A leucine on one strand of the target, the CheW protein from Solirubrobacterales, sits among hydrophobic side chains of the starting binder, a 93-residue minibinder. Plausible as they may be, all structures and binding effects here are computed, not measured.

Target sequence: MTACVRVLLGRERYGVPVERVREVAELGDVVAVPGAGPHVAGIRHLHGELLPVIRLDGLLRAPAAARRRIVVVEDGARRAGLAVDAAEEVEELPTPDRPGGALTLGAVLHDDHLIGLLNVPALLDAVTATVA

Starting binder: MASRRERLRRLQKRFKDAGYLVLAVRAEDGERVILNLNGKPKPRTVNGRNYLVQEYEDDEGEKIYFIYIEDENELTILIAESDEEYEEELRRR

The two are predicted to dock like this:
């Protein structure tokens, strides 16, 4: 069992392990940054910090219908907000027992929904810039 | 004397080596730079206008400033390579 924040991206459902979550907030004013990569929606000013906001559409191949929330995630020194359609209450999910797709730790069937468990470190690895 | 490009490249390498999340963006002058947003930018007020500022030192102890100007829909990023450039940029705004 893994405690997760359950999130929606269109019709797709994912769980974000709570140990990676710092908070859930309204999307707020996301300000565009010129030249940012395809996975960066922009920057959000939150609690005195400039937080990069990540769009998950291309990374997960699950286009979002509406982005109303951010789930602030952390891995070591790396922090980002994941833009999602909805974030639900924390829920205990069974250990994944099947493949979950890109950037997941697997998937599980729970309450008649297939839920992919997000691999936050792998997601942040995919977003961070590489510079020669 | 290291060029601006080389000073920024060295700073950006330090961000990556420290394990920070880095984003490639374009500054106001069109140059691609790597941002490290793990710190808290400090607010500054000049002539009634508010800015957010991050300062760093290069390997030689010289200051590099990232100045963030937030409009309703866009973040403008300015880079000043000395205290003098920093003061001049804020005066222009």

That leucine is Leu50. The binder also meets the target's Val31–Ala36 loop, Ala77, Arg78, and C-terminal tail at Thr128 and Ala129. Each trial mutates the reference, meaning the best binder so far.

## Trial 1: N47G+F66L+T76I

Binder Asn47 (loop), Phe66 (strand 5) and Thr76 (strand 6) have no steady contact with the target. Together, the mutations appear highly beneficial to predicted binding, and this variant becomes the reference.

Leu66 now packs against target Leu50, while Gly47 and Ile76 make no lasting contact. Binder Arg9 and Gln12 engage the target's tail, though Leu23 and Lys40 lose contacts. Leucine may fit beside Leu50 better than a rigid ring, but its share of the gain is unknown.

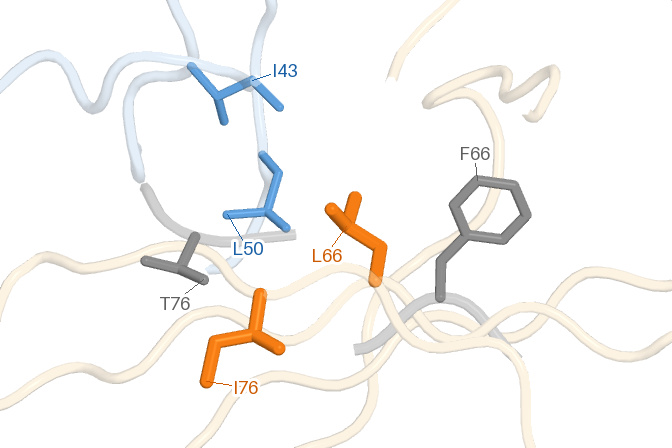
F66L and T76I near target Ile43 and Leu50, with the old binder laid onto the new pose, old side chains gray, new ones orange and target residues blue. Each close-up shows one of several predicted models, with close polar atoms joined by dashes; the text follows the consensus of the predictions, so the two can differ.

## Trial 2: V25I+R32F+N38W

Binder Val25 (strand 1) packs on target Val33, Arg32 (strand 2) grazes target Val131, and loop residue Asn38 hydrogen-bonds to the backbone of target Ala77. The variant shows a large predicted affinity loss, and the reference stays.

Ile25 adds target Gly35 and Ala36, and Phe32 packs on Val131. Trp38 loses the hydrogen bond, however, as does binder Lys16 with target Ala129. The extra hydrophobic contact apparently cannot replace these polar links.

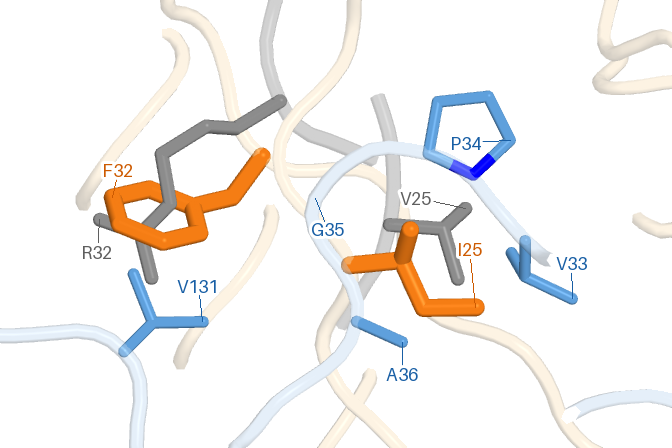
V25I and R32F with target Val33, Pro34, Gly35, Ala36 and Val131.

## Trial 3: R32V+I77V

Binder Arg32 and Ile77 (strand 6) only brush target Val131 and Val33, respectively. Shortening both is expected to lower affinity sharply, so neither change is kept.

Neither valine holds a contact, and binder Lys16 and Val22 lose hydrogen bonds to the target's tail. The original side chains may support the binder's shape more than their light contacts suggest.

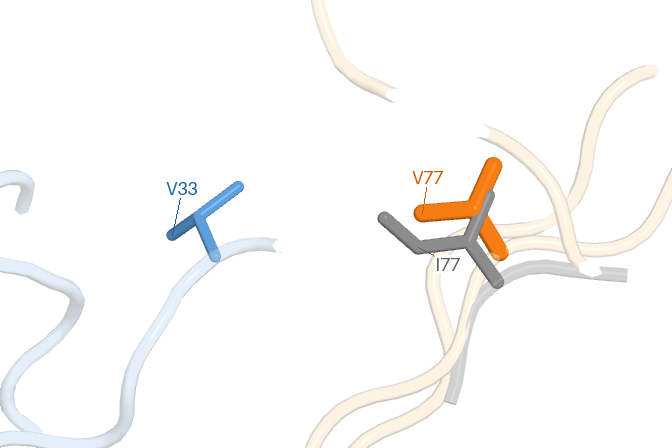
I77V beside target Val33.

## Trial 4: R5E+L52F

Binder Arg5 (helix 1) hydrogen-bonds to the backbone of target Ala132, and Leu52 (strand 4) packs on target His45. The predicted effect of the pair is unfavorable, and it is dropped.

Phe52 still meets His45, while Glu5 only skims target Val131. Binder Lys16 and Val22 lose bonds to target Ala129. The bulkier ring may shift the binder, though the charge reversal could also contribute.

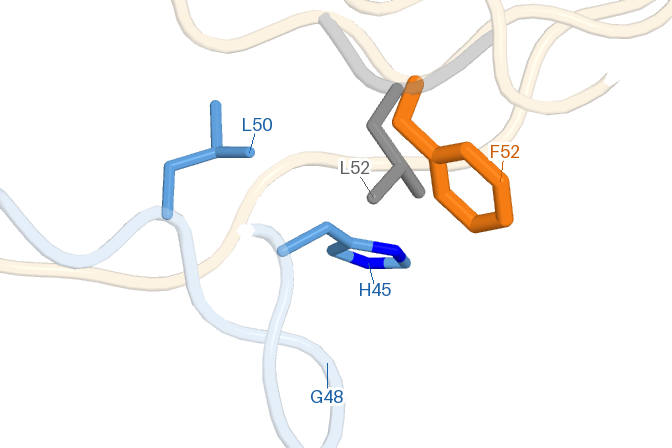
L52F with target His45, Gly48 and Leu50.

## Trial 5: R5F+R26Y+N73H

Binder Arg5 bonds to target Ala132, and Asn73 (strand 6) lies against target Asp29. Binder Arg26 (strand 1) shares a backbone hydrogen bond with target Pro34 and packs on Pro34 and Gly35. Under this variant, interaction is predicted to be strongly disfavored, leaving the reference in place.

The model finds no reliable binding arrangement, so the contacts cannot show which new ring is poorly tolerated.

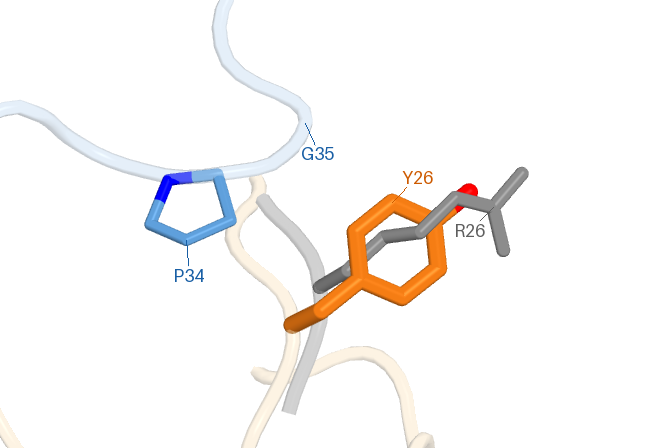
R26Y with target Pro34 and Gly35.

## Trial 6: K16R+V22L+E74D

Binder Lys16 (helix 1) bonds to the backbone of target Ala129, and the backbone of loop residue Val22 bonds to target Thr128 and Ala129. Binder Glu74 (strand 6) grazes target Val31. The modelled complex is likely much looser than with the reference, and the variant is set aside.

Its placement is too uncertain to read contacts from. The mutations are conservative, but two affect residues holding the tail, where geometry may be exacting.

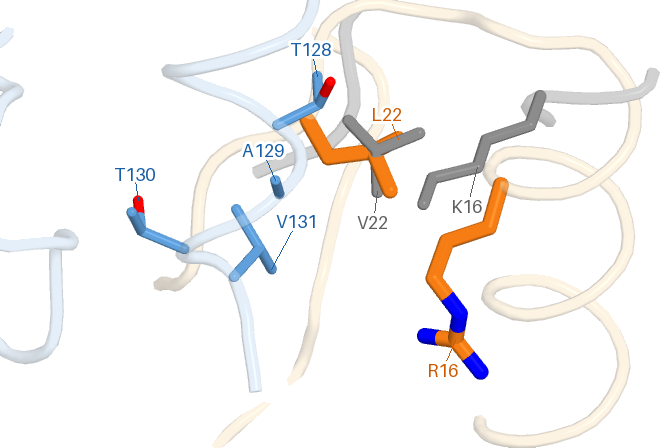
V22L and K16R with target Thr128, Ala129, Thr130 and Val131.

## Trial 7: A18G+A24N+E74F

Binder Ala18 (helix 1) lightly touches target Ala77, Ala24 (strand 1) skims target Gly35–Gly37 and Ala129, and Glu74 grazes target Val31. The set appears very detrimental to predicted binding and is not retained.

Gly18 and Phe74 keep their faint contacts, while Asn24 brushes only Gly35. Despite new packing elsewhere, binder Arg9 and Gln12 let go of target Val131. Glycine may weaken the helix, or asparagine may fit poorly between the target's loop and tail.

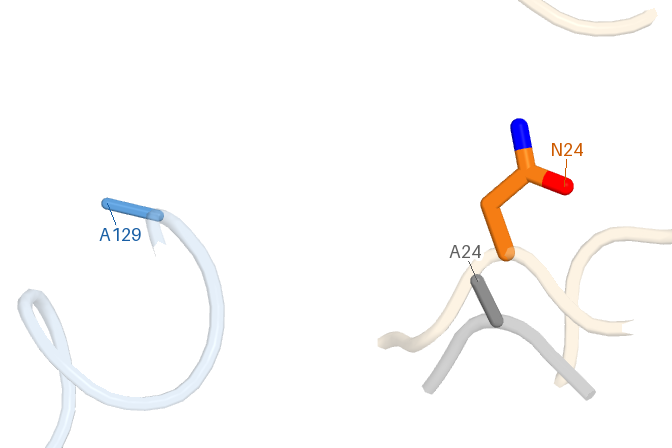
A24N beside target Ala129.

## Trial 8: L21A+L66M+Y68F

Binder loop residue Leu21 packs on target Arg78, Leu124 and Thr128. On binder strand 5, Leu66 meets target Leu50, and Tyr68 meets His45 and Leu50. Predicted affinity falls steeply, so the reference stands.

No dependable pose emerges. Alanine probably leaves Leu21's space unfilled, although the changes beside Leu50 may also matter.

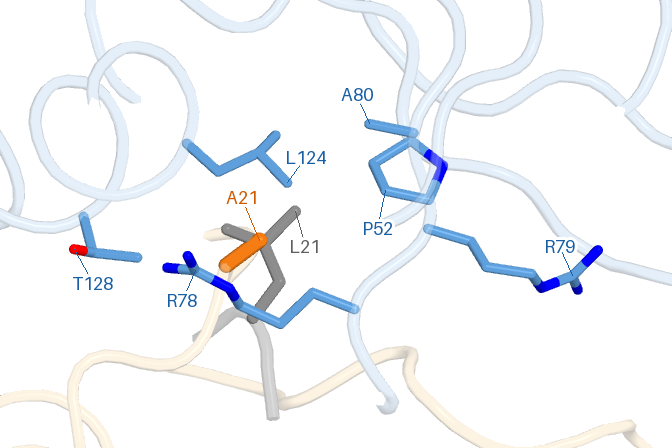
L21A with target Pro52, Arg78, Arg79, Ala80, Leu124 and Thr128.

## Trial 9: R5H+R26K

Binder Arg5 bonds to target Ala132, while Arg26 bonds to target Pro34 and packs on Pro34 and Gly35. These mutations are expected to leave affinity essentially intact, and the reference is unchanged.

His5 keeps the Ala132 bond. Lys26 loses Gly35 but retains both its packing and its backbone bond with Pro34, which plausibly explains the tolerance.

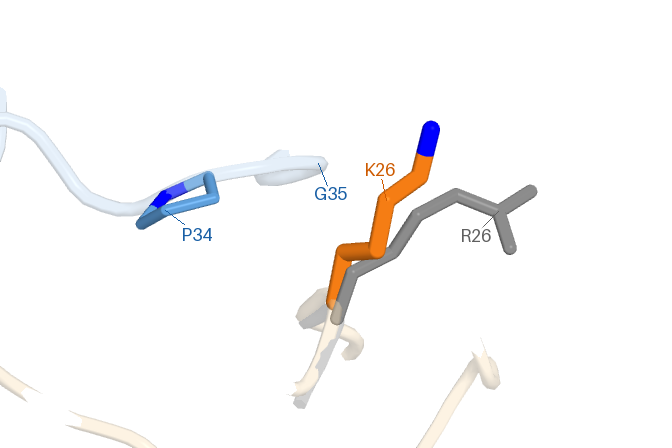
R26K with target Pro34 and Gly35.

## Trial 10: R5E+R32Y+N73I

Binder Arg5 bonds to target Ala132, Arg32 brushes target Val131, and Asn73 packs on target Asp29. The computed effect on binding is strongly unfavorable, and the set is discarded.

Ile73 still meets Asp29, but Glu5 and Tyr32 have no stable partner, and binder Gln12 loses contacts with the tail. Arg32 has now given way to three different residues, always in poor variants. It may matter, though it is never changed alone.

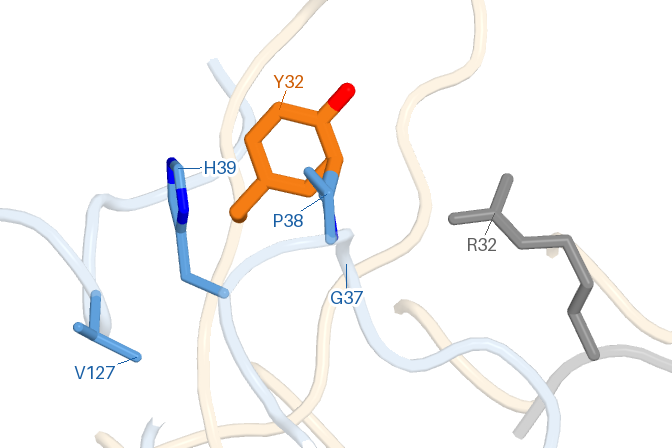
R32Y with target Gly37, Pro38, His39 and Val127, the old binder laid onto the new pose.

## Trial 11: R5Q+A18G

In binder helix 1, Arg5 bonds to target Ala132 and Ala18 grazes target Ala77. With this pair, interaction is predicted to be heavily disfavored, so the reference holds.

Gln5 and Gly18 preserve those contacts, yet binder Lys16, Leu21 and Val22 lose links to target Thr128 and Ala129. As in trial 7, a flexible glycine may unsettle the helix and the loop after it.

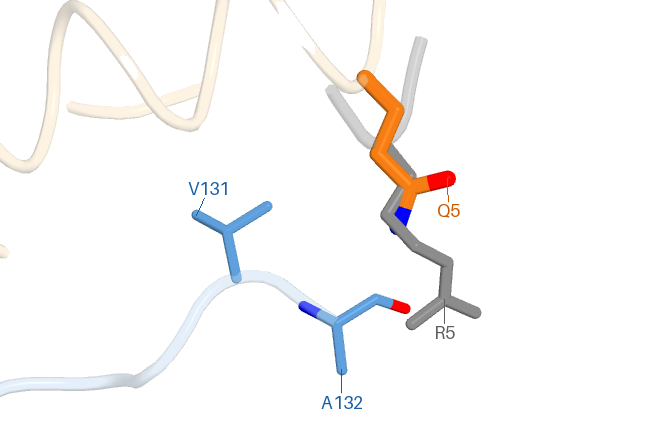
R5Q with target Val131 and Ala132.

## Trial 12: L21S+A24Y

Binder Leu21 rests on target Arg78, Leu124 and Thr128, while Ala24 skims target Gly35–Gly37 and Ala129. The predicted complex is likely far looser than with the reference, and neither mutation is adopted.

The model cannot place this binder with confidence. Serine removes hydrophobic bulk, as alanine does in trial 8, and tyrosine may crowd position 24.

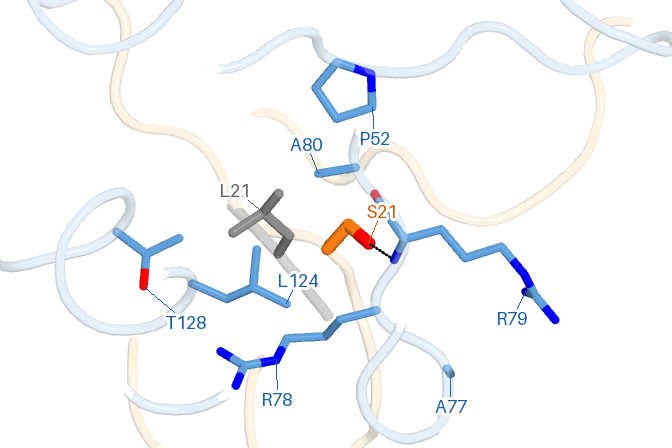
L21S with target Pro52, Ala77, Arg78, Arg79, Ala80, Leu124 and Thr128.

## Trial 13: Y20H+V22T+L52N

Binder loop residue Tyr20 packs on target Ala77, Val22 bonds to target Thr128 and Ala129, and Leu52 packs on target His45. The combination appears severely detrimental to predicted binding and is dropped.

All three replacements make only glancing contact, and the backbone bonds at position 22 disappear. Binder Gln12 and Lys16 also lose tail contacts. These more polar side chains probably pack too poorly to hold the backbone in position.

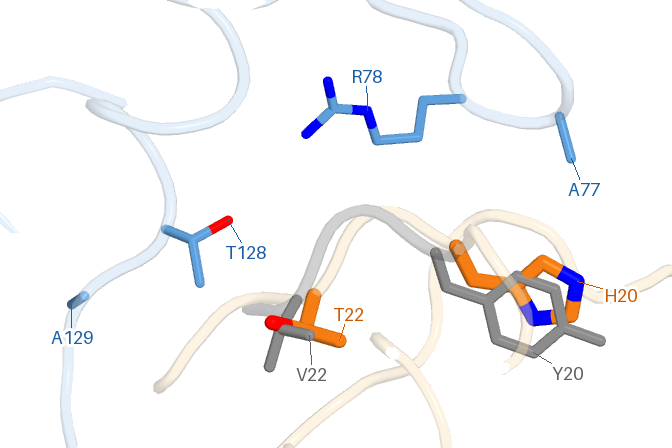
V22T and Y20H with target Ala77, Arg78, Thr128 and Ala129.

## Trial 14: R5E+L35I

Binder Arg5 bonds to target Ala132, while Leu35 (strand 2) has no steady target contact. The variant gives a predicted affinity gain and becomes the reference.

Glu5 gives up the bond and only brushes target Val131, and Ile35 makes no lasting contact, so the interface does not explain the gain. Beta-branched isoleucine may stabilize the strand. R5E also occurs in the poorer variants of trials 4 and 10, so its effect seems to depend on the accompanying mutations.

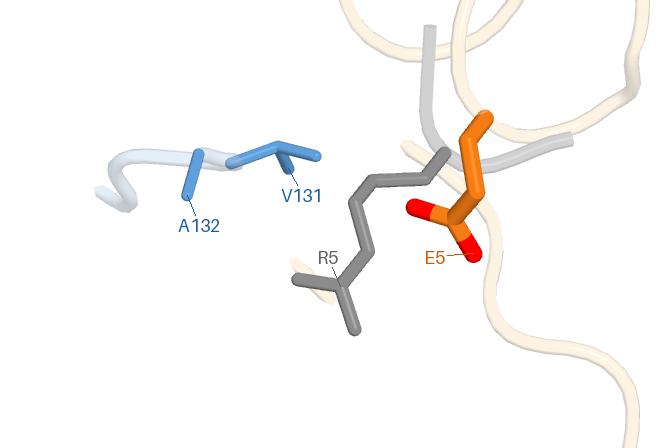
R5E with target Val131 and Ala132.

## Trial 15: Y20A+A24P

Binder Tyr20 packs on target Ala77, and Ala24 lightly touches target Gly35–Gly37 and Ala129. The pair is expected to lower affinity and is not carried forward.

Ala20 only grazes target Arg78, and Pro24 no longer reaches Ala129. Binder Leu21 and Leu37 gain packing, but Val22 loses its bonds to the tail. Removing the ring or constraining the backbone with proline could each displace this segment.

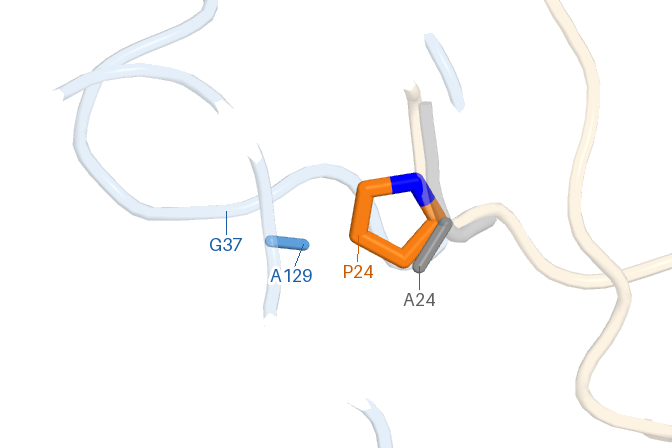
A24P with target Gly37 and Ala129.

## Trial 16: R26L+A27S

Binder Arg26 bonds to target Pro34 and packs on Pro34 and Gly35, while its neighbor Ala27 has no steady contact. The mutations have essentially no predicted effect on binding, and the reference stays.

Leu26 reproduces the arginine's contacts, and Ser27 adds none. Position 26 seems to need its backbone bond and some aliphatic packing, but no positive charge.

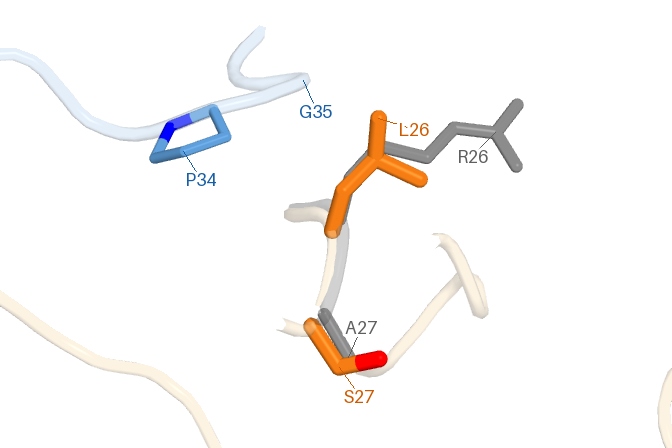
R26L and A27S with target Pro34 and Gly35.

## The resulting design

The best design comes from trial 14 and carries R5E+L35I+N47G+F66L+T76I. It has a confidently modelled interface and is predicted to bind far better than the start.

Final binder: MASREERLRRLQKRFKDAGYLVLAVRAEDGERVIINLNGKPKPRTVGGRNYLVQEYEDDEGEKIYLIYIEDENELIILIAESDEEYEEELRRR

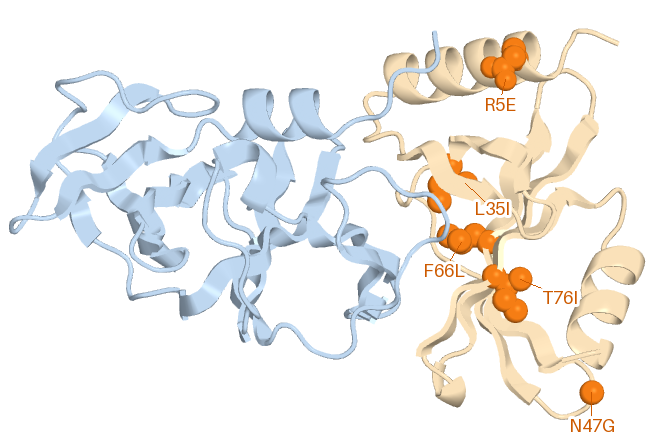
The whole final complex, with the target pale blue, the binder pale orange and side chains that differ from the start as orange spheres.

## What this target wants

The predictions favor a binder that holds the target's Thr128–Ala132 tail through hydrogen bonds, from the long polar side chains of Arg9, Gln12 and Lys16 and the backbone of Val22. Tail contacts are lost repeatedly in poorer variants, although the bond from Arg5 is dispensable.

They also favor hydrophobic packing, with binder Leu21 against target Arg78, Leu124 and Thr128, and binder Tyr20 against target Ala77. Binder Leu37, Pro41, Leu52, Leu66 and Tyr68 cover the target's Leu50 and His45 patch, while Val25 and Leu75 meet target Val33. Binder Asn38 bonds to the Ala77 backbone, and position 26 keeps its bond to target Pro34 with arginine, lysine or leucine.

Because every mutation is tested with others, the warnings are tentative. The predictions argue against shrinking binder Tyr20 or Leu21, putting glycine at 18, enlarging Ala24, or replacing Val22, Arg32 or Leu52. Added hydrophobic contact is not favored when it comes with lost hydrogen bonds to the target's tail.